Mutating a minibinder against Aureimonas dihydrofolate reductase

The target was dihydrofolate reductase from Aureimonas.

Target sequence: MSETDRPPRLVAVVAMARNRVIGARGAMPWTLPSDLRHFRELTLGRPMIMGRKTFEAIGKALDGRDTIVLSRRPEIERADVLTVADAETALKAARMMAASRGSNEIVIAGGGEIYHHFLGQIDRIELTRVEADPAGDTFFPDFENEGFERRSERTPPQNPRDSAPMRFETWERTGAPPR

Starting binder sequence: QIEEEARAFVKQLIKEFDSMKKSQISRAKKRVKRLLRSSSSVSPRTKRILKYFLRALDKLEESSSSEEEEEEQ

Co-folded model of the target and the binder:
Amino acid sequence: MSETDRPPRLVAVVAMARNRVIGARGAMPWTLPSDLRHFRELTLGRPMIMGRKTFEAIGKALDGRDTIVLSRRPEIERADVLTVADAETALKAARMMAASRGSNEIVIAGGGEIYHHFLGQIDRIELTRVEADPAGDTFFPDFENEGFERRSERTPPQNPRDSAPMRFETWERTGAPPR
Amino acid sequence: QIEEEARAFVKQLIKEFDSMKKSQISRAKKRVKRLLRSSSSVSPRTKRILKYFLRALDKLEESSSSEEEEEEQ
Repeated sequence: MSETDRPPRLVAVVAMARNRVIGARGAMPWTLPSDLRHFRELTLGRPMIMGRKTFEAIGKALDGRDTIVLSRRPEIERADVLTVADAETALKAARMMAASRGSNEIVIAGGGEIYHHFLGQIDRIELTRVEADPAGDTFFPDFENEGFERRSERTPPQNPRDSAPMRFETWERTGAPPR
Repeated sequence: QIEEEARAFVKQLIKEFDSMKKSQISRAKKRVKRLLRSSSSVSPRTKRILKYFLRALDKLEESSSSEEEEEEQ
């Protein structure tokens, strides 16, 4: 049995403020070029699952990645996106795309409902801690009680175009996946 | 129209892929190949997805054949 026969790992990629805000009215309440570059590096060559609001905030599917939008509104008539109505279908599509590319990972890219739905299946969280306390209406789920341990942390070089300082953390699930 | 049929078939493949039997795999491959030959009527992204599925179906067919040969022996 080769490694390519195992299901790919699910990796959440997320930027979260000190107050756990990840979004406000369908947009991110910060401007962080350093995090956008980090996001690209973490997601390139991988299938990504995201919600409709997150996709609309990005505006276009990112090149070098396969974008799957989970939405019960099939009106997303874009040739650069595969829209599916349920999470099981999204995950199946992502697994097929990952196998076709030789990727062992599928990215969960938000928003809040998507993170909450997949949290129990996520194997790793690539977390950008944004050193700000913005107002917002969308929050990352409490993952600290789900068996994750921080494996690394680094501070990117300062960039004057970033609206706030940040740290990049990697958290990995250490226990058996929840049922 | 052909694009709508192709996208509907892609979604059907996604849902059924893990439970396909040999005859279903063969029929699915034939339909994917037919849709890919209609290139002017199917969007580039849908064609790319169909190509992914064609490769995935080939791989699934190979695994099925190997398992059947092992079971017979």

All structures and binding effects described here were computed, and none was measured.

1. The first trial made D18S/R45Q in the starting binder, which served as the reference. D18, in a loop, grazed target K92, while R45, in helix 3, lay against target A79 and D80 and hydrogen-bonded to the D80 backbone. The pair was predicted to destabilize the complex and was dropped. The variant could not be placed reliably on the target, and the effect could not be assigned to either mutation alone.

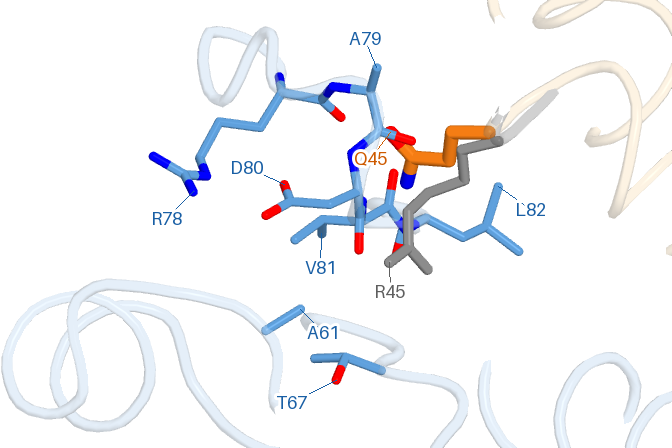
R45Q near target A79, D80 and V81, with the variant laid onto the reference pose, the old side chain gray, the new one orange and target residues blue. Throughout, dashed lines are the polar contacts of just the one model drawn; some don't hold up in repeat predictions, and the text doesn't count them.

2. L13K replaced a leucine in helix 1 that made only glancing contact with target M96. The mutation was predicted to be damaging, and the reference stood. No dependable binding geometry emerged. So slight a contact hardly explained the result, although the leucine may have supported the binder's own fold.

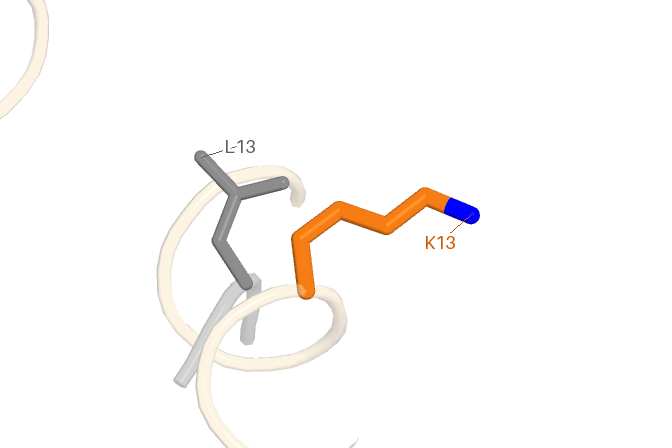
L13K, with no target residue close enough to be drawn.

3. F53Q altered a phenylalanine in helix 3 that rested on target M96. A large destabilization was predicted, so F53 was retained. The variant's position on the target was uncertain. Methionine offers a flexible, nonpolar surface, and a polar amide was probably a poor partner for it.

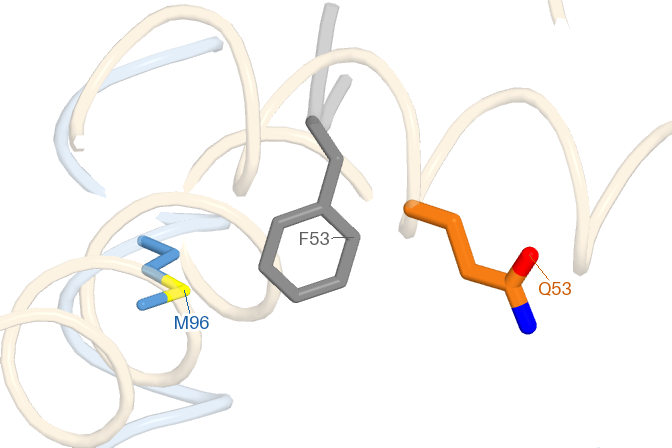
F53Q beside target M96, with the variant laid onto the reference pose.

4. R48N shortened an arginine in helix 3 that formed a salt bridge with target D66 but also lay near the like charge of target R101. This was predicted to destabilize the complex and was not kept. No trustworthy pose was found. Asparagine presumably gave up the ion pair without offering much nonpolar surface in exchange.

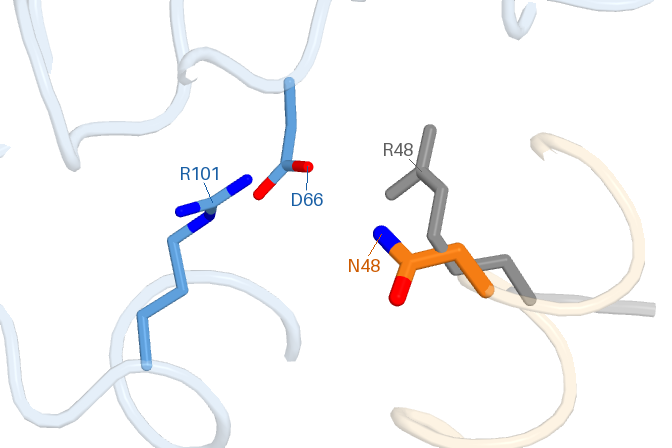
R48N near target D66 and R101.

5. R45L returned to the arginine that lay against target A79 and D80 and bonded to the D80 backbone. The mutation was predicted to stabilize the complex greatly, and the variant became the reference. The leucine nestled among target D66, D80, V81 and M97, and binder R7 gained a hydrogen bond to the backbone of target A79. Valine and methionine probably made this site better suited to a compact hydrophobic side chain than to a charged one, which is costly to remove from water.

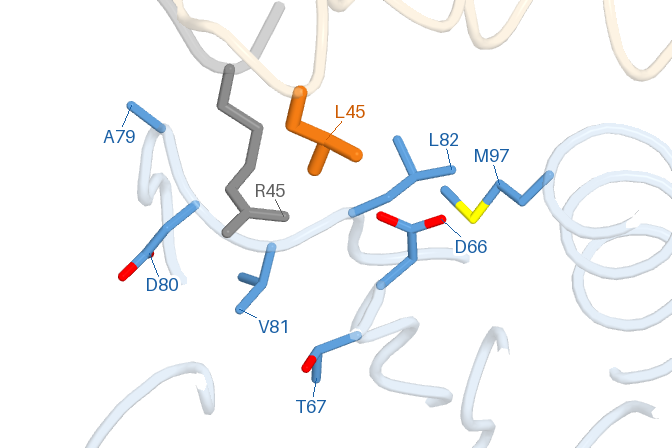
R45L among target D66, A79, D80, V81 and M97.

6. R48W was made in the R45L reference, where the arginine paired with target D66 and pressed against target R101 despite their like charges. It was predicted to be severely damaging and was set aside. The tryptophan touched target S100 instead. Binder I14 gained contact with target T89, while binder Y52 lost contact with target A99. In this pose, the ring apparently found too little nonpolar surface to repay the lost salt bridge.

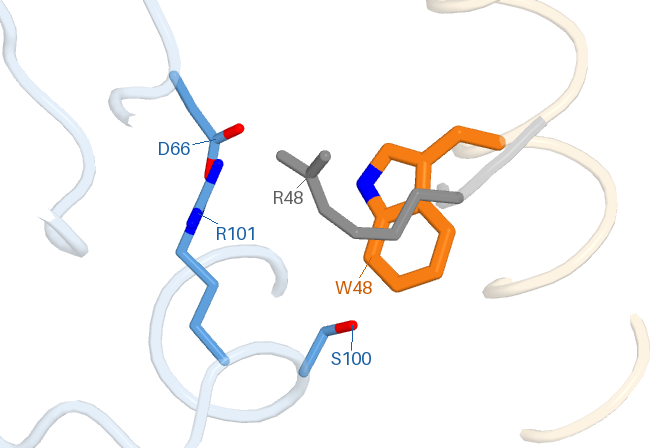
R48W near target D66, S100 and R101.

7. I14H changed an isoleucine in helix 1 that sat against K92, A93 and M96 of a target helix. The complex was predicted to be much less stable, and the reference remained. The variant had no well-defined placement. A flat, polar imidazole probably matched this surface poorly, since alanine, methionine and the hydrocarbon stem of lysine all favor nonpolar neighbors.

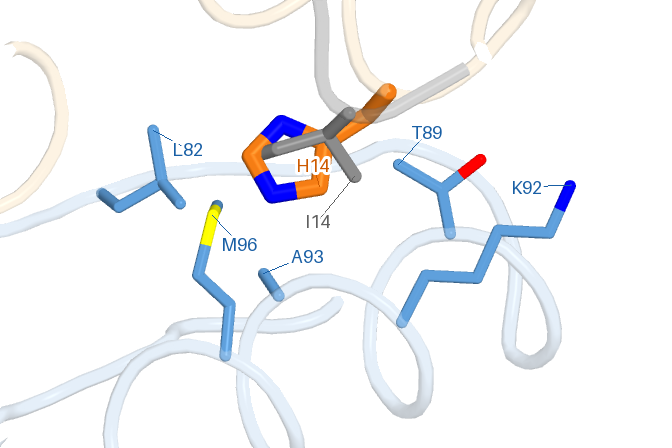
I14H facing target T89, K92, A93 and M96.

8. S43W enlarged a loop serine that touched target A79 and hydrogen-bonded to its backbone. The mutation was predicted to be tolerated, with no clear gain, and was not adopted. The tryptophan spread across target E77, R78 and A79, but its position no longer supplied the hydrogen bond, and binder R7 lost its bonds to the backbone of target A79 and V81. The broader contact may have roughly offset these polar losses.

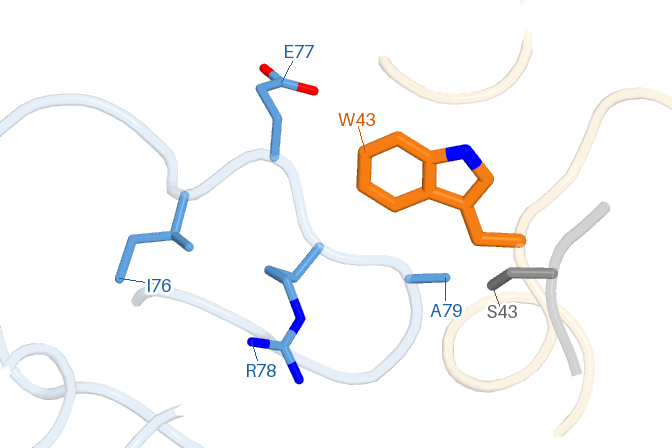
S43W beside the target stretch from I76 to A79.

9. I14Q/F53H changed two binder residues that both touched target M96, with I14 also meeting target K92 and A93. Together they were predicted to destabilize the complex strongly, and neither was kept. No reliable pose was obtained. Their separate effects were unknown, but the result agreed with trials 3 and 7 in suggesting that polar groups suited this patch poorly.

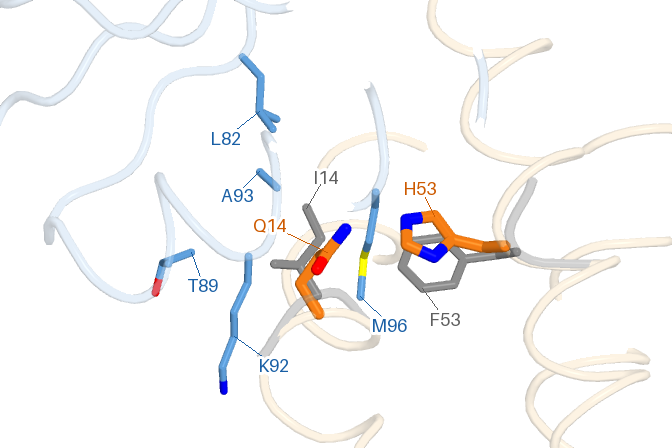
I14Q/F53H near target K92, A93 and M96, with the variant laid onto the reference pose.

10. Y52I replaced a tyrosine in helix 3 that, in the reference, covered target M96, A99 and S100. This mutation was predicted to be advantageous and joined R45L in a new reference. The isoleucine kept the contacts with M96 and S100. Binder I14 reached target T89, and binder K11 switched its salt bridge from target E75 to E77. A smaller aliphatic side chain may have let the helices settle together more comfortably.

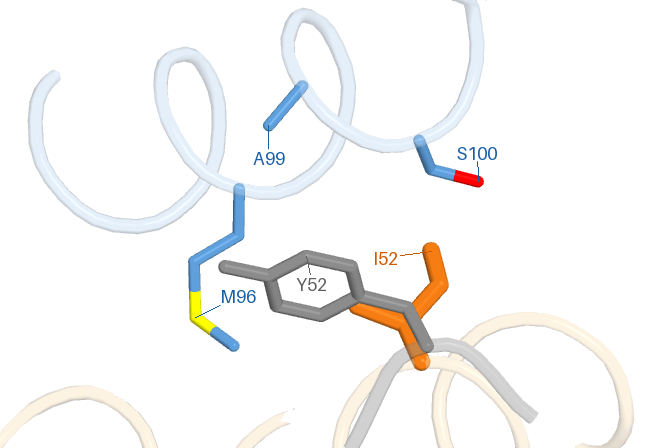
Y52I against target M96, A99 and S100.

11. I14V trimmed a single carbon from the isoleucine, which now lay against target T89, K92 and A93. The predicted damage was large, so isoleucine stayed. Valine touched the same residues, and binder R7 lost its hydrogen bond to the backbone of target A79. These contacts did not fully explain the size of the effect. With the histidine result, it suggested that the site needed both nonpolar character and a close fit.

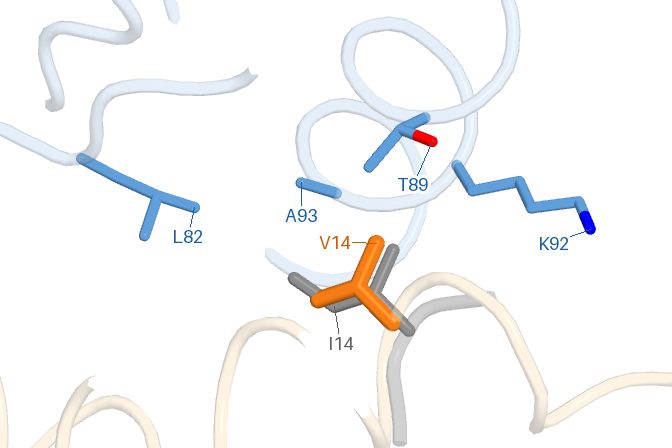
I14V near target L82, T89, K92 and A93.

12. R7N shortened an arginine in helix 1 that formed a salt bridge with target E77 and hydrogen bonds to the backbone of target R78, A79 and V81. Destabilization was predicted, and the reference was unchanged. The asparagine made no lasting contact with the target. Although able to form hydrogen bonds, it was probably too short to reach the loop.

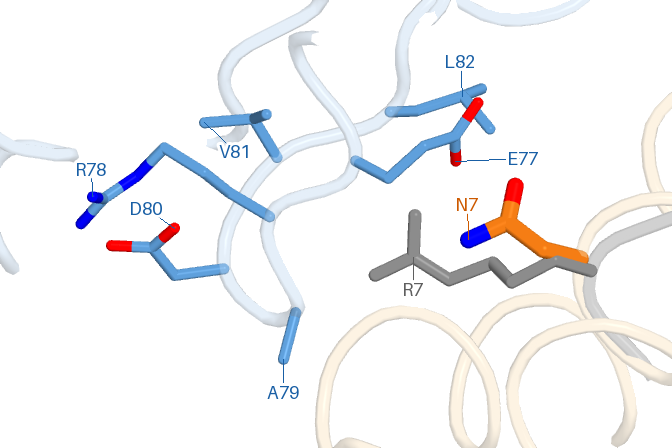
R7N near target E77, R78, A79 and V81.

13. R7Y put a tyrosine in place of the same arginine, with its bridge to target E77 and its bonds to the loop backbone. The mutation was predicted to leave stability about the same and was not carried forward. The tyrosine hydrogen-bonded to the backbone of target V81 and T83 and leaned on target L82, which binder I14 now also touched. Positive charge thus seemed dispensable when another long side chain could supply its own contacts.

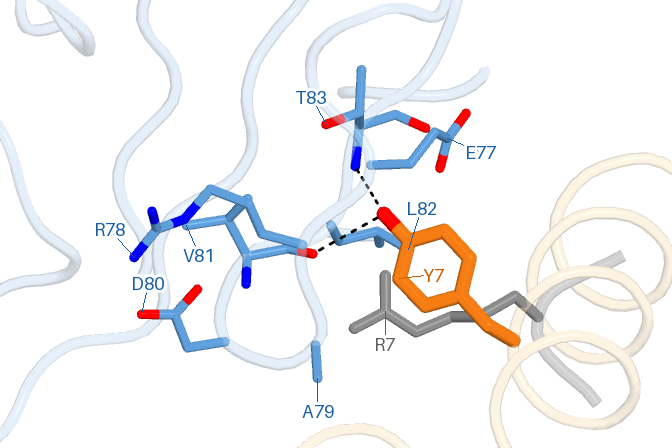
R7Y near target E77, V81, L82 and T83.

14. F53L exchanged the aromatic ring resting on target M96 for an aliphatic side chain. It was predicted to stabilize the complex, and the reference became R45L/Y52I/F53L. The leucine kept the M96 contact. Binder F17 also met M96, binder I52 reached target M97, and binder D18 formed a salt bridge with target K92, although binder K15 lost contact with target T89. Unlike glutamine, leucine preserved the nonpolar surface, and its smaller size may have let its neighbors approach the target.

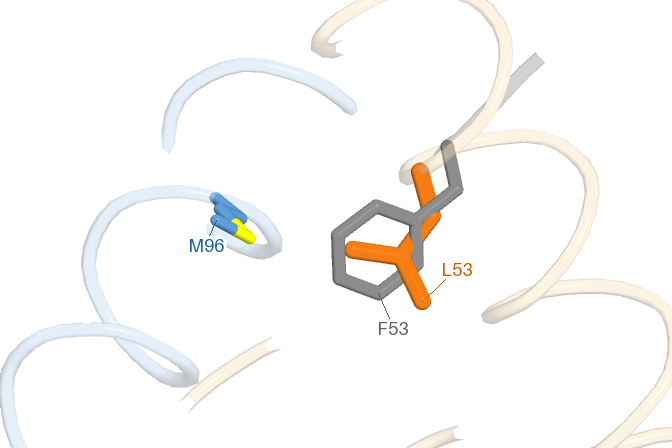
F53L beside target M96.

15. K15R changed a lysine in helix 1 whose backbone hydrogen-bonded to target K92. The predicted effect was neutral, and lysine was retained. Arginine kept that bond and added a contact with target T89. A bond made by the main chain would be expected to survive so conservative an exchange, and the added contact apparently contributed little.

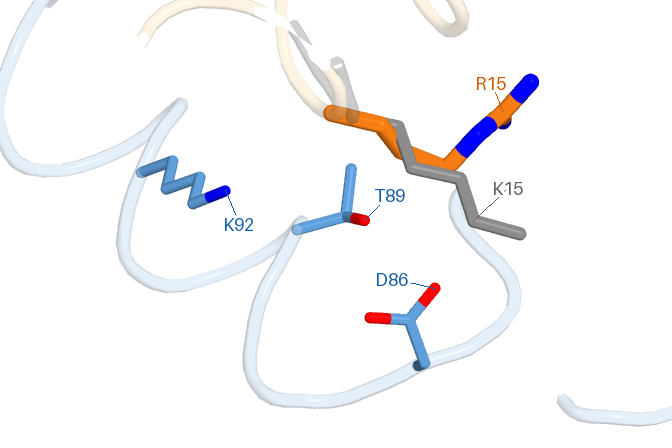
K15R near target D86, T89 and K92.

16. R48W/D58T combined two mutations in helix 3. R48 still paired with target D66 close to target R101, whereas D58 had no persistent contact with the target. The pair was predicted to be advantageous, and both entered the reference. The binder shifted, placing W48 against target D80, V81 and M97, while T58 still made no lasting contact. Binder I14 gained target M96, and binder F17 gained target A99. Binder R7 formed a salt bridge with target E75 but lost its bonds to the backbone of target R78 and V81, and binder K11 lost its bridge to target E77. The ring probably found a more hydrophobic seat than in trial 6. However, the reference had also acquired Y52I/F53L since then, so the gain could not be credited to either new mutation alone.

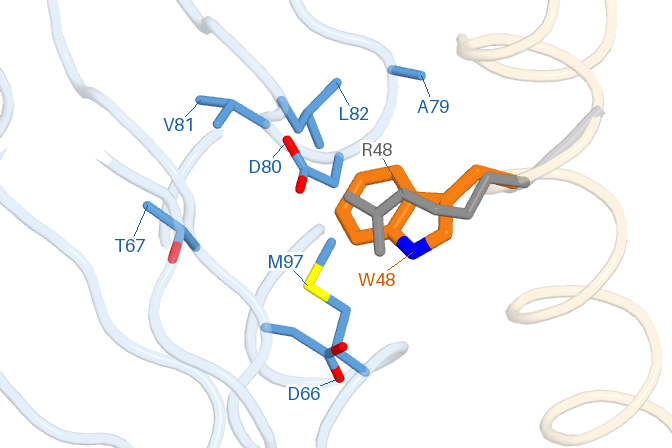
R48W near target D66, D80, V81 and M97, with the old binder laid onto the new pose.

The best design overall was R45L/R48W/Y52I/F53L/D58T. It was predicted to form a far more stable complex than the starting binder, and its interface was modelled with confidence.

Final binder sequence: QIEEEARAFVKQLIKEFDSMKKSQISRAKKRVKRLLRSSSSVSPLTKWILKILLRALTKLEESSSSEEEEEEQ

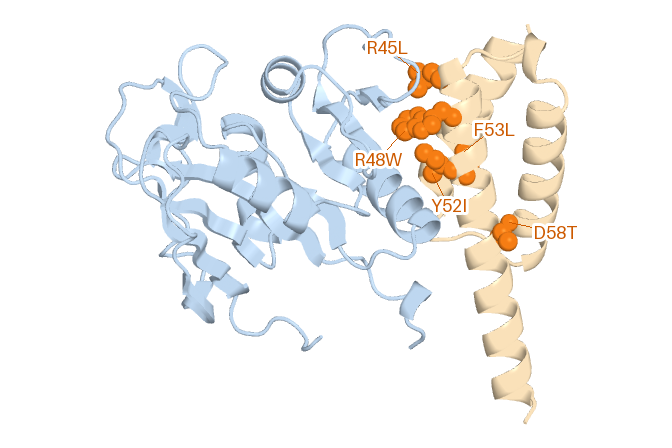
The whole final complex, with the target pale blue, the binder pale orange and the side chains that differ from the start as orange spheres.

The predictions favored a binder that covered the target helix around A93, M96 and M97 with well-fitted nonpolar side chains. Binder I14, F17, I52 and L53 converged on target M96. Position 14 did best with isoleucine, and positions 52 and 53 preferred aliphatic residues to the original aromatic ones. Leucine at binder position 45 gave the largest predicted gain and finally lay against target E75 and A79. Tryptophan at position 48 covered target V81 and M97, but was favored only alongside D58T in a binder already carrying Y52I/F53L.

Around this core, binder R7 and D18 ended in salt bridges with target E75 and R95. Position 7 appeared to need a long side chain capable of hydrogen bonding, either arginine or tyrosine when tested. The predictions argued against polar residues at binder positions 14 and 53, even a small loss of volume at 14, lysine at 13, and asparagine at 7 or 48. Extra bulk at positions 15 and 43 brought no predicted benefit.